Changes to an antibody Fv against a GAF domain-containing protein

The target is a GAF domain-containing protein from Actinomycetes, its residues written without a prefix: MTRPELSVARAFADLADALVDDFDLIDFLHLVAVRSQQSLGVDAVGILLADNHGGLNVVAASSEAARLLELFQLQAAEGPCLECYLSGTTVSSPDLAAEARWPRFVTHALKAGYRGVHAVPMRLHDTTIGGIDCAR

The starting Fv, with heavy (H:) and light (L:) chains each numbered sequentially: VH: QVQLQQSGSEMARPGASVKLPCKASGDFLTTYPIHWVKQRHGHGPEWIGNIYTVYGYTNYAEKFKNKVTLTVDRSSRTVYMHLSRLTSEDSAVYYCTRTGEYGGMEYWGQGTSLTVSS VL: DILMTQTPLSLPVSLGDQASISCRSSQNDDDEDVNQFLEWYLQRPGQSPKLLIYKVSNRASGVPDRFSGSGSGTDFTLKISRVEAEDLGIYYCFQIGEFEDTFGGGTKLEIK

This is the structural model for those sequences.
Amino acid sequence: MTRPELSVARAFADLADALVDDFDLIDFLHLVAVRSQQSLGVDAVGILLADNHGGLNVVAASSEAARLLELFQLQAAEGPCLECYLSGTTVSSPDLAAEARWPRFVTHALKAGYRGVHAVPMRLHDTTIGGIDCAR
Amino acid sequence: QVQLQQSGSEMARPGASVKLPCKASGDFLTTYPIHWVKQRHGHGPEWIGNIYTVYGYTNYAEKFKNKVTLTVDRSSRTVYMHLSRLTSEDSAVYYCTRTGEYGGMEYWGQGTSLTVSS
Amino acid sequence: DILMTQTPLSLPVSLGDQASISCRSSQNDDDEDVNQFLEWYLQRPGQSPKLLIYKVSNRASGVPDRFSGSGSGTDFTLKISRVEAEDLGIYYCFQIGEFEDTFGGGTKLEIK
Repeated sequence: MTRPELSVARAFADLADALVDDFDLIDFLHLVAVRSQQSLGVDAVGILLADNHGGLNVVAASSEAARLLELFQLQAAEGPCLECYLSGTTVSSPDLAAEARWPRFVTHALKAGYRGVHAVPMRLHDTTIGGIDCAR
Repeated sequence: QVQLQQSGSEMARPGASVKLPCKASGDFLTTYPIHWVKQRHGHGPEWIGNIYTVYGYTNYAEKFKNKVTLTVDRSSRTVYMHLSRLTSEDSAVYYCTRTGEYGGMEYWGQGTSLTVSS
Repeated sequence: DILMTQTPLSLPVSLGDQASISCRSSQNDDDEDVNQFLEWYLQRPGQSPKLLIYKVSNRASGVPDRFSGSGSGTDFTLKISRVEAEDLGIYYCFQIGEFEDTFGGGTKLEIK
């Protein structure tokens, strides 16, 4: 996952450049999610952004299943992307069967067929504005 | 280290509502949920629901969805359990408890004894 | 709705005996890892419950090694290798689910 995470980070640099061009942000983030899922060879990618109240919203996902996974994380108020956003650091759980954090998220993710997750903080300049969640 | 402070006793009449506090010392806005547990005298505990203080999201056991509302007051670092339309079946000890870093309900309040009688 | 069934309801022992308490979850899923958030609690008279075991087999801080948990799928067991007087009380299993959590009905560990 470390090499795929670097590929995702480069996609975010391209995102910052595209925002200068008055691009439709949601359509672009959808492209980023799909490209990241394909490049990393994972089953799901979700992109979450903070609103003005500090809460996260699902703004893009590689599939409907990916969107539902991220929506469940927000419903349960626990999970790797939420922790990633709050801490500002990468959060990894490569084997969900062994994970002790986030029991509701882990139970849901396992039932949906996912076995590992990774979350990377999304920054604009020095500010964490959200996160990218990758599941396989 | 977390300590959970609850009121000792509460009394109420049937049909009324009560608001039970659970005040946390230490870190409050975390991803470790605060749970509420009901235990009637001579019975086992029942999980009521939980609340994640960071976003205020809640989960409830189906039995309690129409009886209980959990809320958070960030300024006082307190979670409240609101019980409505009280009956004698609501007389119980109510615990708040918080999940520990490695899992499990590690930190327990001392419990609030609620008595509902006319 | 998850139903947690404990057996036996009462377990009379002599001090120093082995004790074994069973818990069965009604949560039916082909993936045995779905039920892995299974916990055990001891409640002594007049006290709040105390966490003993989390995630099936991990002892909480300060819990003696005479306590062990095991199981998978829907069937779980708590064992006490040598019962001491401080171990007497009611044991509850607890299953964390996707949406709600459930305690078992309890097993009273008492002197014969």

Every structure and shift in binding described here is a computational prediction, not an experimental observation.

1. L:Q36 in CDR-L1 rests against target A97 and hydrogen-bonds to its backbone. L:Q36->F: keep or toss, binding-wise? Toss; predicted binding worsens, and the starting design remains the baseline. The variant cannot be placed reliably on the target, so its contacts are unknown. Phenylalanine cannot make the glutamine's hydrogen bond, which may explain the loss.

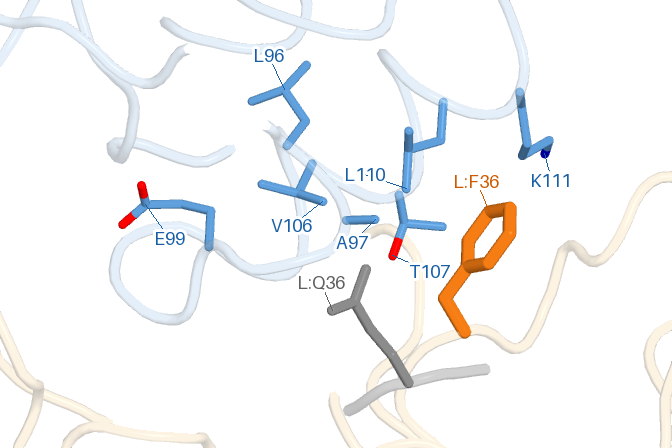
L:Q36->F, with the old side chain in gray, the new one in orange, and target residues including A97, E99 and V106 in blue. Only one of the repeated predictions is pictured each time, with dashes for its possible hydrogen bonds; a bond that most other predictions lack is treated as absent in the text.

2. H:Y55 in CDR-H2 lies against target G55 and L82. Any binding penalty from H:Y55->N? None is predicted, and no bonus either, so the baseline stays. Asparagine only grazes target A77, while H:W47 leaves R104 and both L:D31 and L:D33 lose their salt bridges to R115. These contacts appear dispensable in this design.

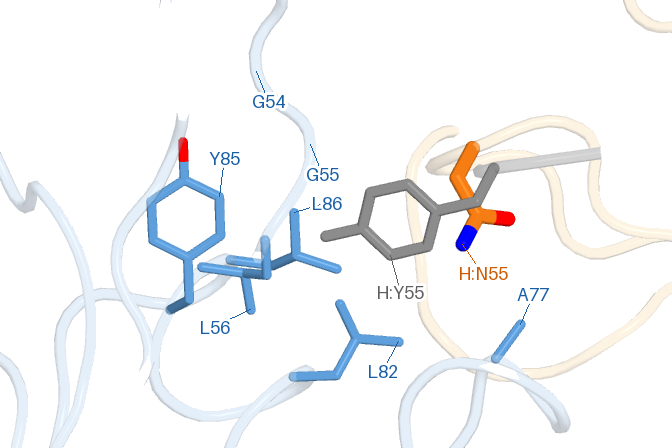
H:Y55->N beside target G55, A77 and L82.

3. L:E98 in CDR-L3 touches target F72, T107, H108 and K111, with a hydrogen bond to H108 and a salt bridge to K111. Could you tell me whether L:E98->Y improves affinity? No, predicted affinity drops, and the glutamate stays. No dependable bound structure emerges, but a neutral ring probably makes a poor substitute for an acid paired with lysine.

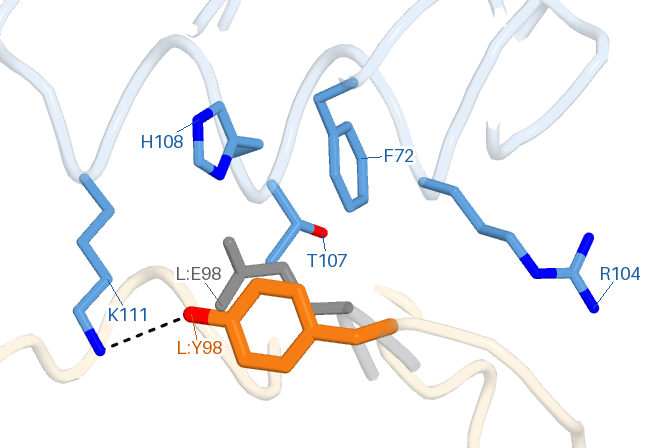
L:E98->Y with target F72, T107, H108 and K111.

4. L:D31 in CDR-L1 forms a salt bridge with target R115, while L:E98 pairs with K111 and touches F72, T107 and H108. What does L:D31->M/L:E98->L do to the interaction? It greatly loosens the modelled interaction, and neither change is kept. The new contacts are uncertain. Replacing two acids with hydrophobic residues plausibly spoils the match to a basic surface, though their shares of the loss cannot be separated.

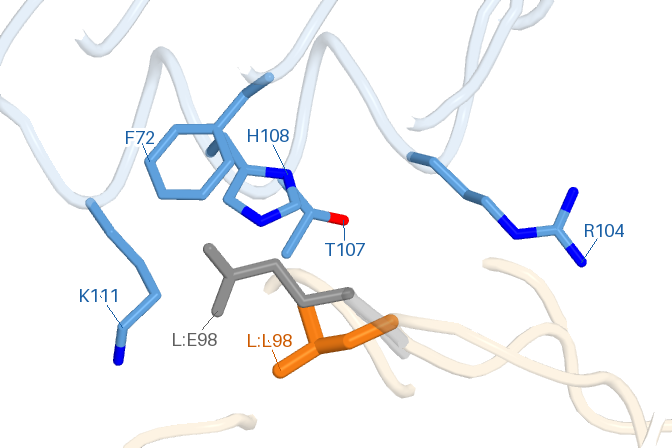
The L:E98->L change among target F72, H108 and K111.

5. L:F37 in CDR-L1 sits against target A100, P103 and V106. Is L:F37->L one to keep or toss? Toss; computed binding is far worse. The model finds no trustworthy placement for this variant. Leucine is still hydrophobic, so this nonpolar patch may need the reach and flat face of the ring.

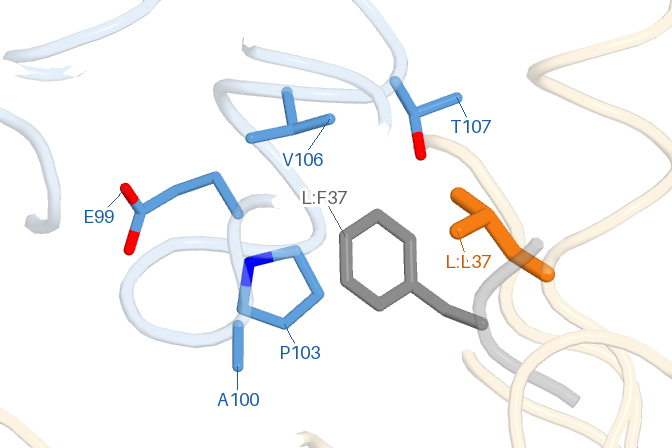
L:F37->L next to target A100, P103 and V106.

6. Any binding penalty from L:F37->I, which replaces the same ring on target A100, P103 and V106? Yes, a large predicted penalty, so phenylalanine stays. Again the bound arrangement is unresolved. Isoleucine branches closer to the backbone than leucine does, and their shared result suggests that the missing ring matters more than the branch point.

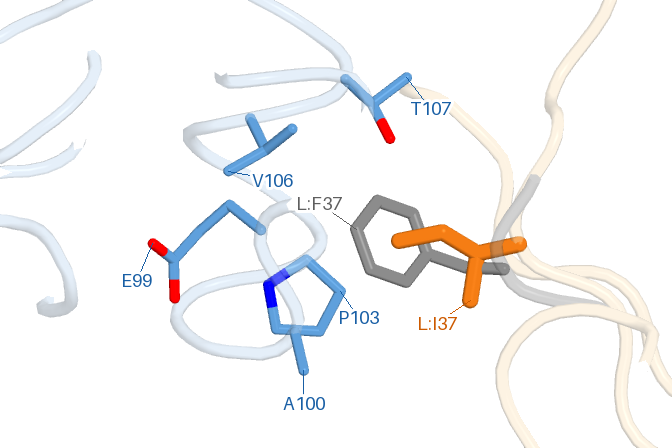
L:F37->I overlaid on the earlier design's pose, with target A100, P103 and V106.

7. H:Y52 in CDR-H2 contacts target A77 and E78, hydrogen-bonding to the latter. Would you tell me whether H:Y52->H improves affinity? Yes, predicted affinity improves, and this variant becomes the baseline. Histidine stays against A77 and bonds to its backbone, letting go of E78. Elsewhere H:T31 meets target L86, H:Y102 meets A100 and L:I96 meets R104. Meanwhile H:W47 leaves R104, L:G97 loses its backbone hydrogen bond to R104, and L:Q36 no longer rests on A97. The smaller ring may let the loops settle into a better fit.

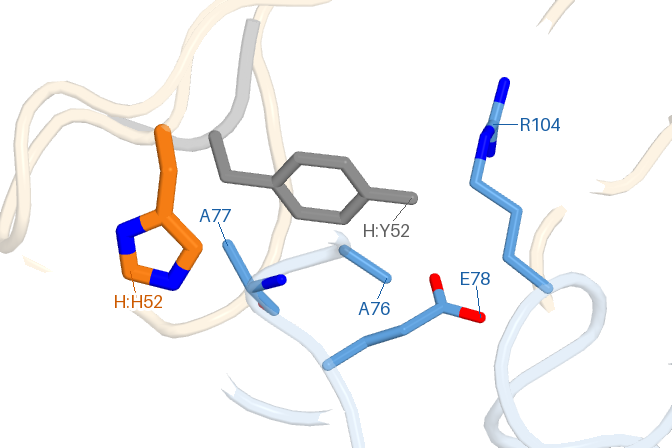
H:Y52->H near target A76, A77, E78 and R104.

8. L:G97 in CDR-L3 now only brushes target R104. What does L:G97->W do to the interaction? It tightens the predicted interaction and joins the baseline. Tryptophan itself merely skims target K111, which hardly explains the gain. New contacts of H:Y55 with target L56 and of L:Y54 with A100 suggest an indirect effect on how the Fv sits.

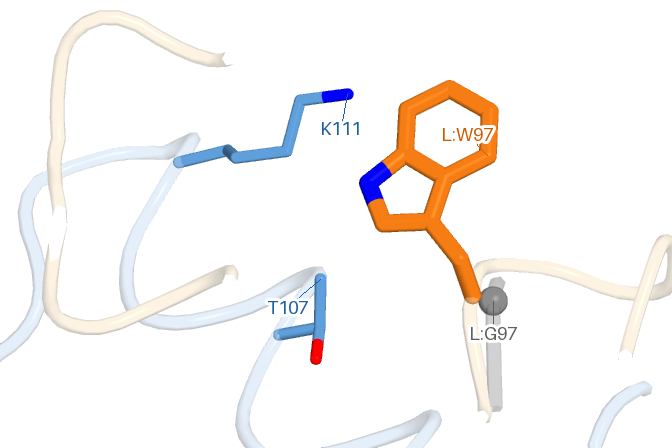
L:G97->W alongside target T107 and K111.

9. H:N50 in CDR-H2 scarcely reaches target R104, while L:D33 in CDR-L1 touches A97 and forms a salt bridge with R115. H:N50->G/L:D33->G: keep or toss? Keep; computed binding improves, and both changes enter the baseline. Neither glycine holds a lasting contact. H:Y57 gains target L82, and H:T31 loses L86. Removing side chains may give the loops room to adjust, but neither change can be credited alone.

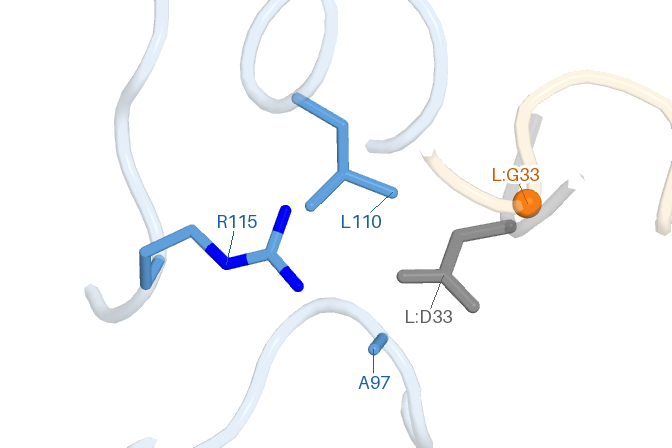
The L:D33->G change with target A97, L110 and R115.

10. H:Y55 now lies against target L56, L82 and Y85 and hydrogen-bonds to the backbones of L82 and L86, while L:F37 covers P103 and V106. Any penalty from H:Y55->F/L:F37->W? Yes, predicted binding suffers, and the baseline stands. Phenylalanine keeps the packing and adds target G55 but, lacking a hydroxyl, loses both bonds. Tryptophan adds target A100 and a hydrogen bond to T107. Among other shifts, H:N59 loses its bond to the Q75 backbone. Either the missing hydroxyl or the larger ring could be responsible.

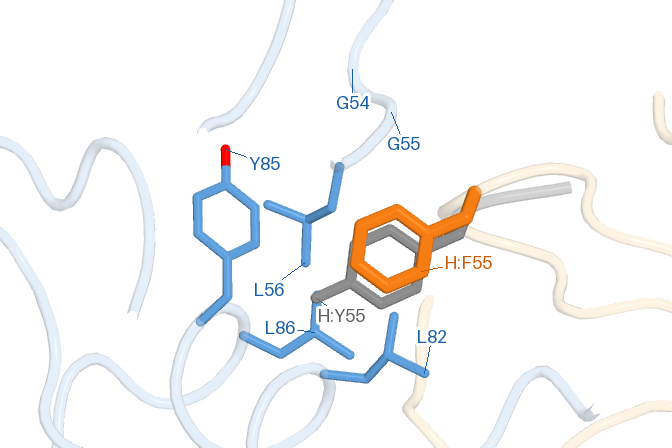
The H:Y55->F change among target L56, L82, Y85 and L86.

11. H:Y57 in CDR-H2 hydrogen-bonds to the backbone of target L56 and nestles against L74, A77 and L82, while L:D30 in CDR-L1 grazes K111. May I ask whether H:Y57->E/L:D30->V improves affinity? No, predicted affinity drops sharply, and both changes are discarded. Glutamate retains only A77, and valine has no stable partner. H:N59 loses its bonds to the target backbone at Q75 and A76, and H:Y55 leaves L56, although L:E98 gains contacts. Putting a charge on a hydrophobic patch is the likelier cause, but this pair does not isolate it.

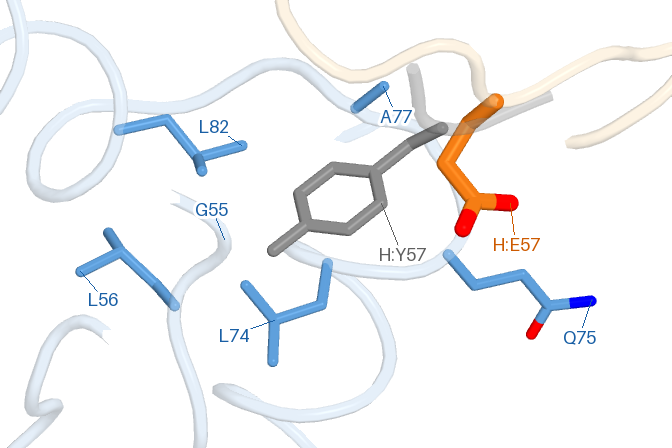
The H:Y57->E change beside target L56, L74, A77 and L82.

12. L:Y54, a framework residue, leans on target A100. What does L:Y54->Q do to the interaction? Nothing notable; the modelled interaction holds, and the baseline keeps its tyrosine. Glutamine makes no persistent contact, so the ring's touch on A100 probably contributes little.

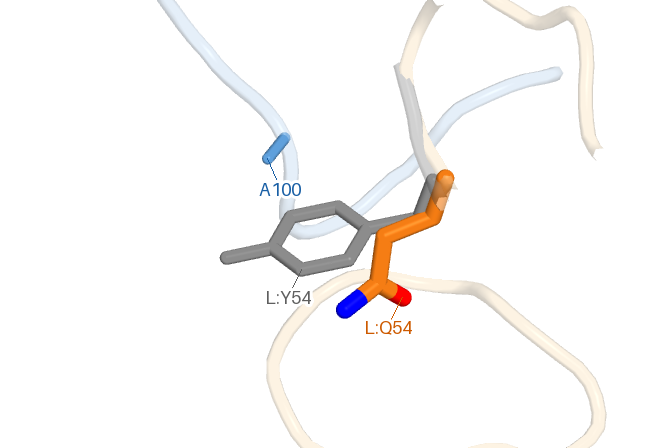
L:Y54->Q near target A100.

13. L:F37 still covers target P103 and V106. L:F37->W by itself: keep or toss? Toss; predicted binding worsens even with H:Y55 intact. Tryptophan keeps both contacts, reaches A100 and hydrogen-bonds to T107, and other light-chain gains include a salt bridge from L:D29 to K111. However, H:N59 loses its bonds to the target backbone at Q75 and A76, as does L:K55 at A97. The larger ring may win local contacts at the expense of the wider fit.

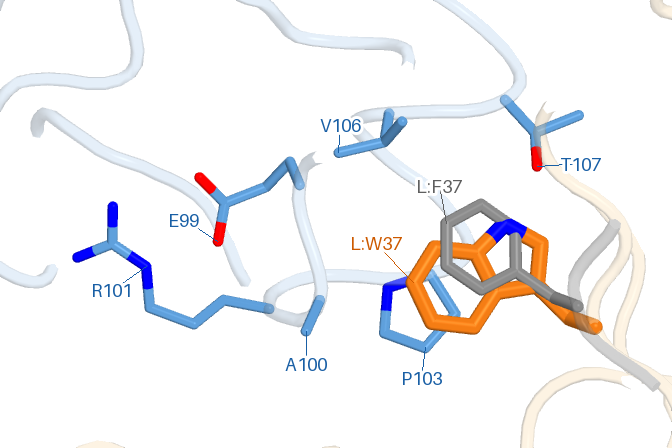
L:F37->W with target A100, P103, V106 and T107.

14. H:G103 in CDR-H3 makes only glancing contact with target A100, R101 and P103. Any binding penalty from H:G103->Y? Yes, a large one is predicted, and glycine stays. Tyrosine presses against target E78, R101 and P103 and hydrogen-bonds to E78 and R104. H:T31 and H:Y55 gain some packing, but H:Y55 loses its bond to the L82 backbone and H:Y57 leaves L82. The contacts do not readily explain so large a loss; crowding or loop strain might.

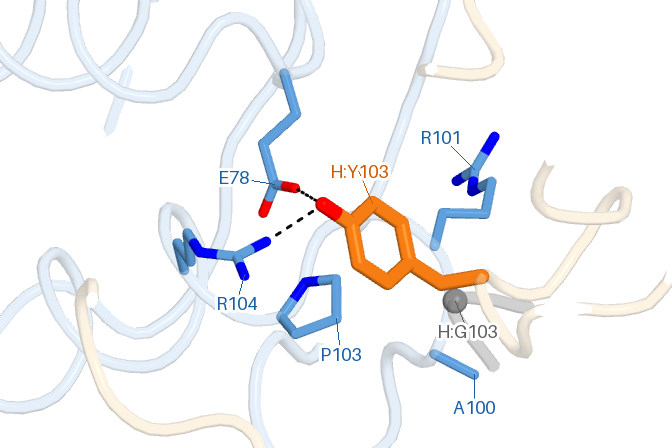
H:G103->Y among target E78, R101, P103 and R104.

15. L:E32 in CDR-L1 has no consistent contact with the target. Could you say whether L:E32->L improves affinity? No, computed affinity is steady, and the change is not adopted. Leucine does reach target L110 and K111, but this contact may be too peripheral to help.

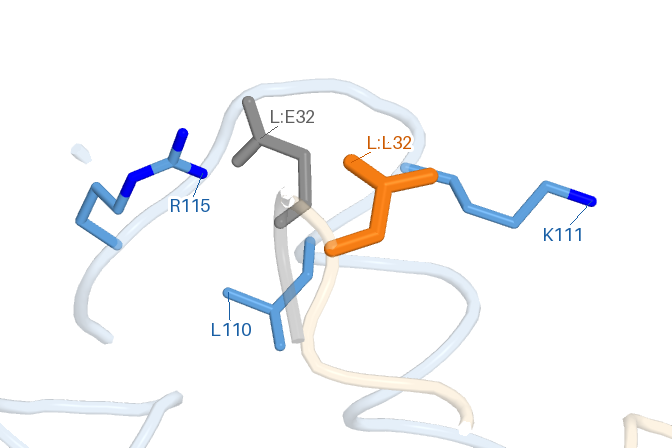
L:E32->L beside target L110, K111 and R115.

16. L:D30 lies just within reach of target K111. What does L:D30->Q do to the interaction? Nothing notable in the prediction, so the baseline is unchanged. Glutamine finds no regular partner, while H:Y55 picks up target G55 and L:E98 picks up F72. The charge here seems unnecessary, which fits the suspicion that H:Y57->E drives the loss in variant 11.

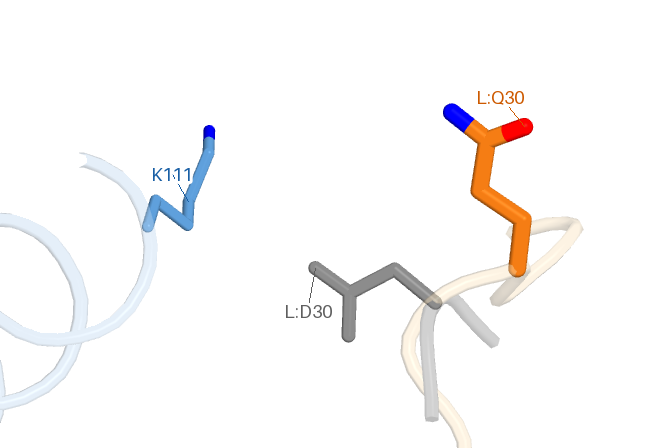
L:D30->Q next to target K111.

The best design is variant 9, which carries H:N50->G/H:Y52->H/L:D33->G/L:G97->W and is predicted to bind far better than the start, with a confidently modelled interface: VH: QVQLQQSGSEMARPGASVKLPCKASGDFLTTYPIHWVKQRHGHGPEWIGGIHTVYGYTNYAEKFKNKVTLTVDRSSRTVYMHLSRLTSEDSAVYYCTRTGEYGGMEYWGQGTSLTVSS VL: DILMTQTPLSLPVSLGDQASISCRSSQNDDDEGVNQFLEWYLQRPGQSPKLLIYKVSNRASGVPDRFSGSGSGTDFTLKISRVEAEDLGIYYCFQIWEFEDTFGGGTKLEIK

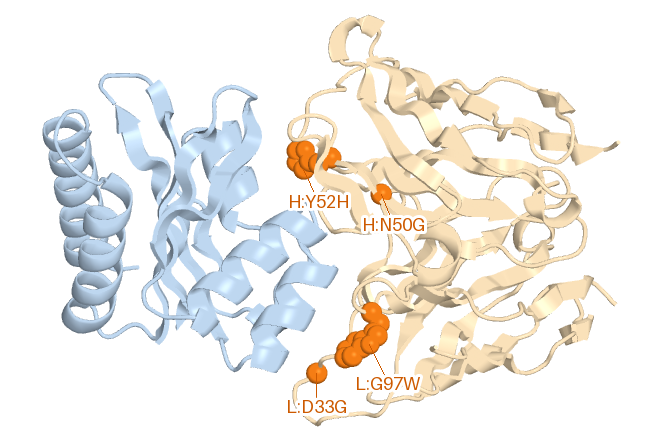
The whole final complex, with the target in pale blue, the binder in pale orange and side chains that differ from the start as orange spheres.

What does this target want from a binder? The predictions favor well-sized aromatic rings on two hydrophobic patches. Against target P103 and V106, L:F37 does better than tryptophan and far better than leucine or isoleucine. Around target L56, L74 and L82, H:Y57 and H:Y55 combine packing with hydrogen bonds to the backbone. The case for H:Y57 rests on a paired change, and H:Y55 tolerates asparagine in the starting design.

On the basic surface, the predictions favor an acid at L:E98, opposite target K111. L:D101 pairs with R104, L:F99 lies against F72 and its neighbors, and H:N59 bonds to the backbone at Q75 and A76, though none of these three is varied. Also favored are the compact H:H52 beside A77, tryptophan at L:W97, which ends up against T107, and H:G50 together with L:G33.

The models argue against bulk at H:G103, phenylalanine in place of L:Q36, an uncharged ring at L:E98 and, probably, an acid at H:Y57. Extra contacts alone are a poor guide, since a larger side chain can touch more of the target while predicted binding stays level or falls.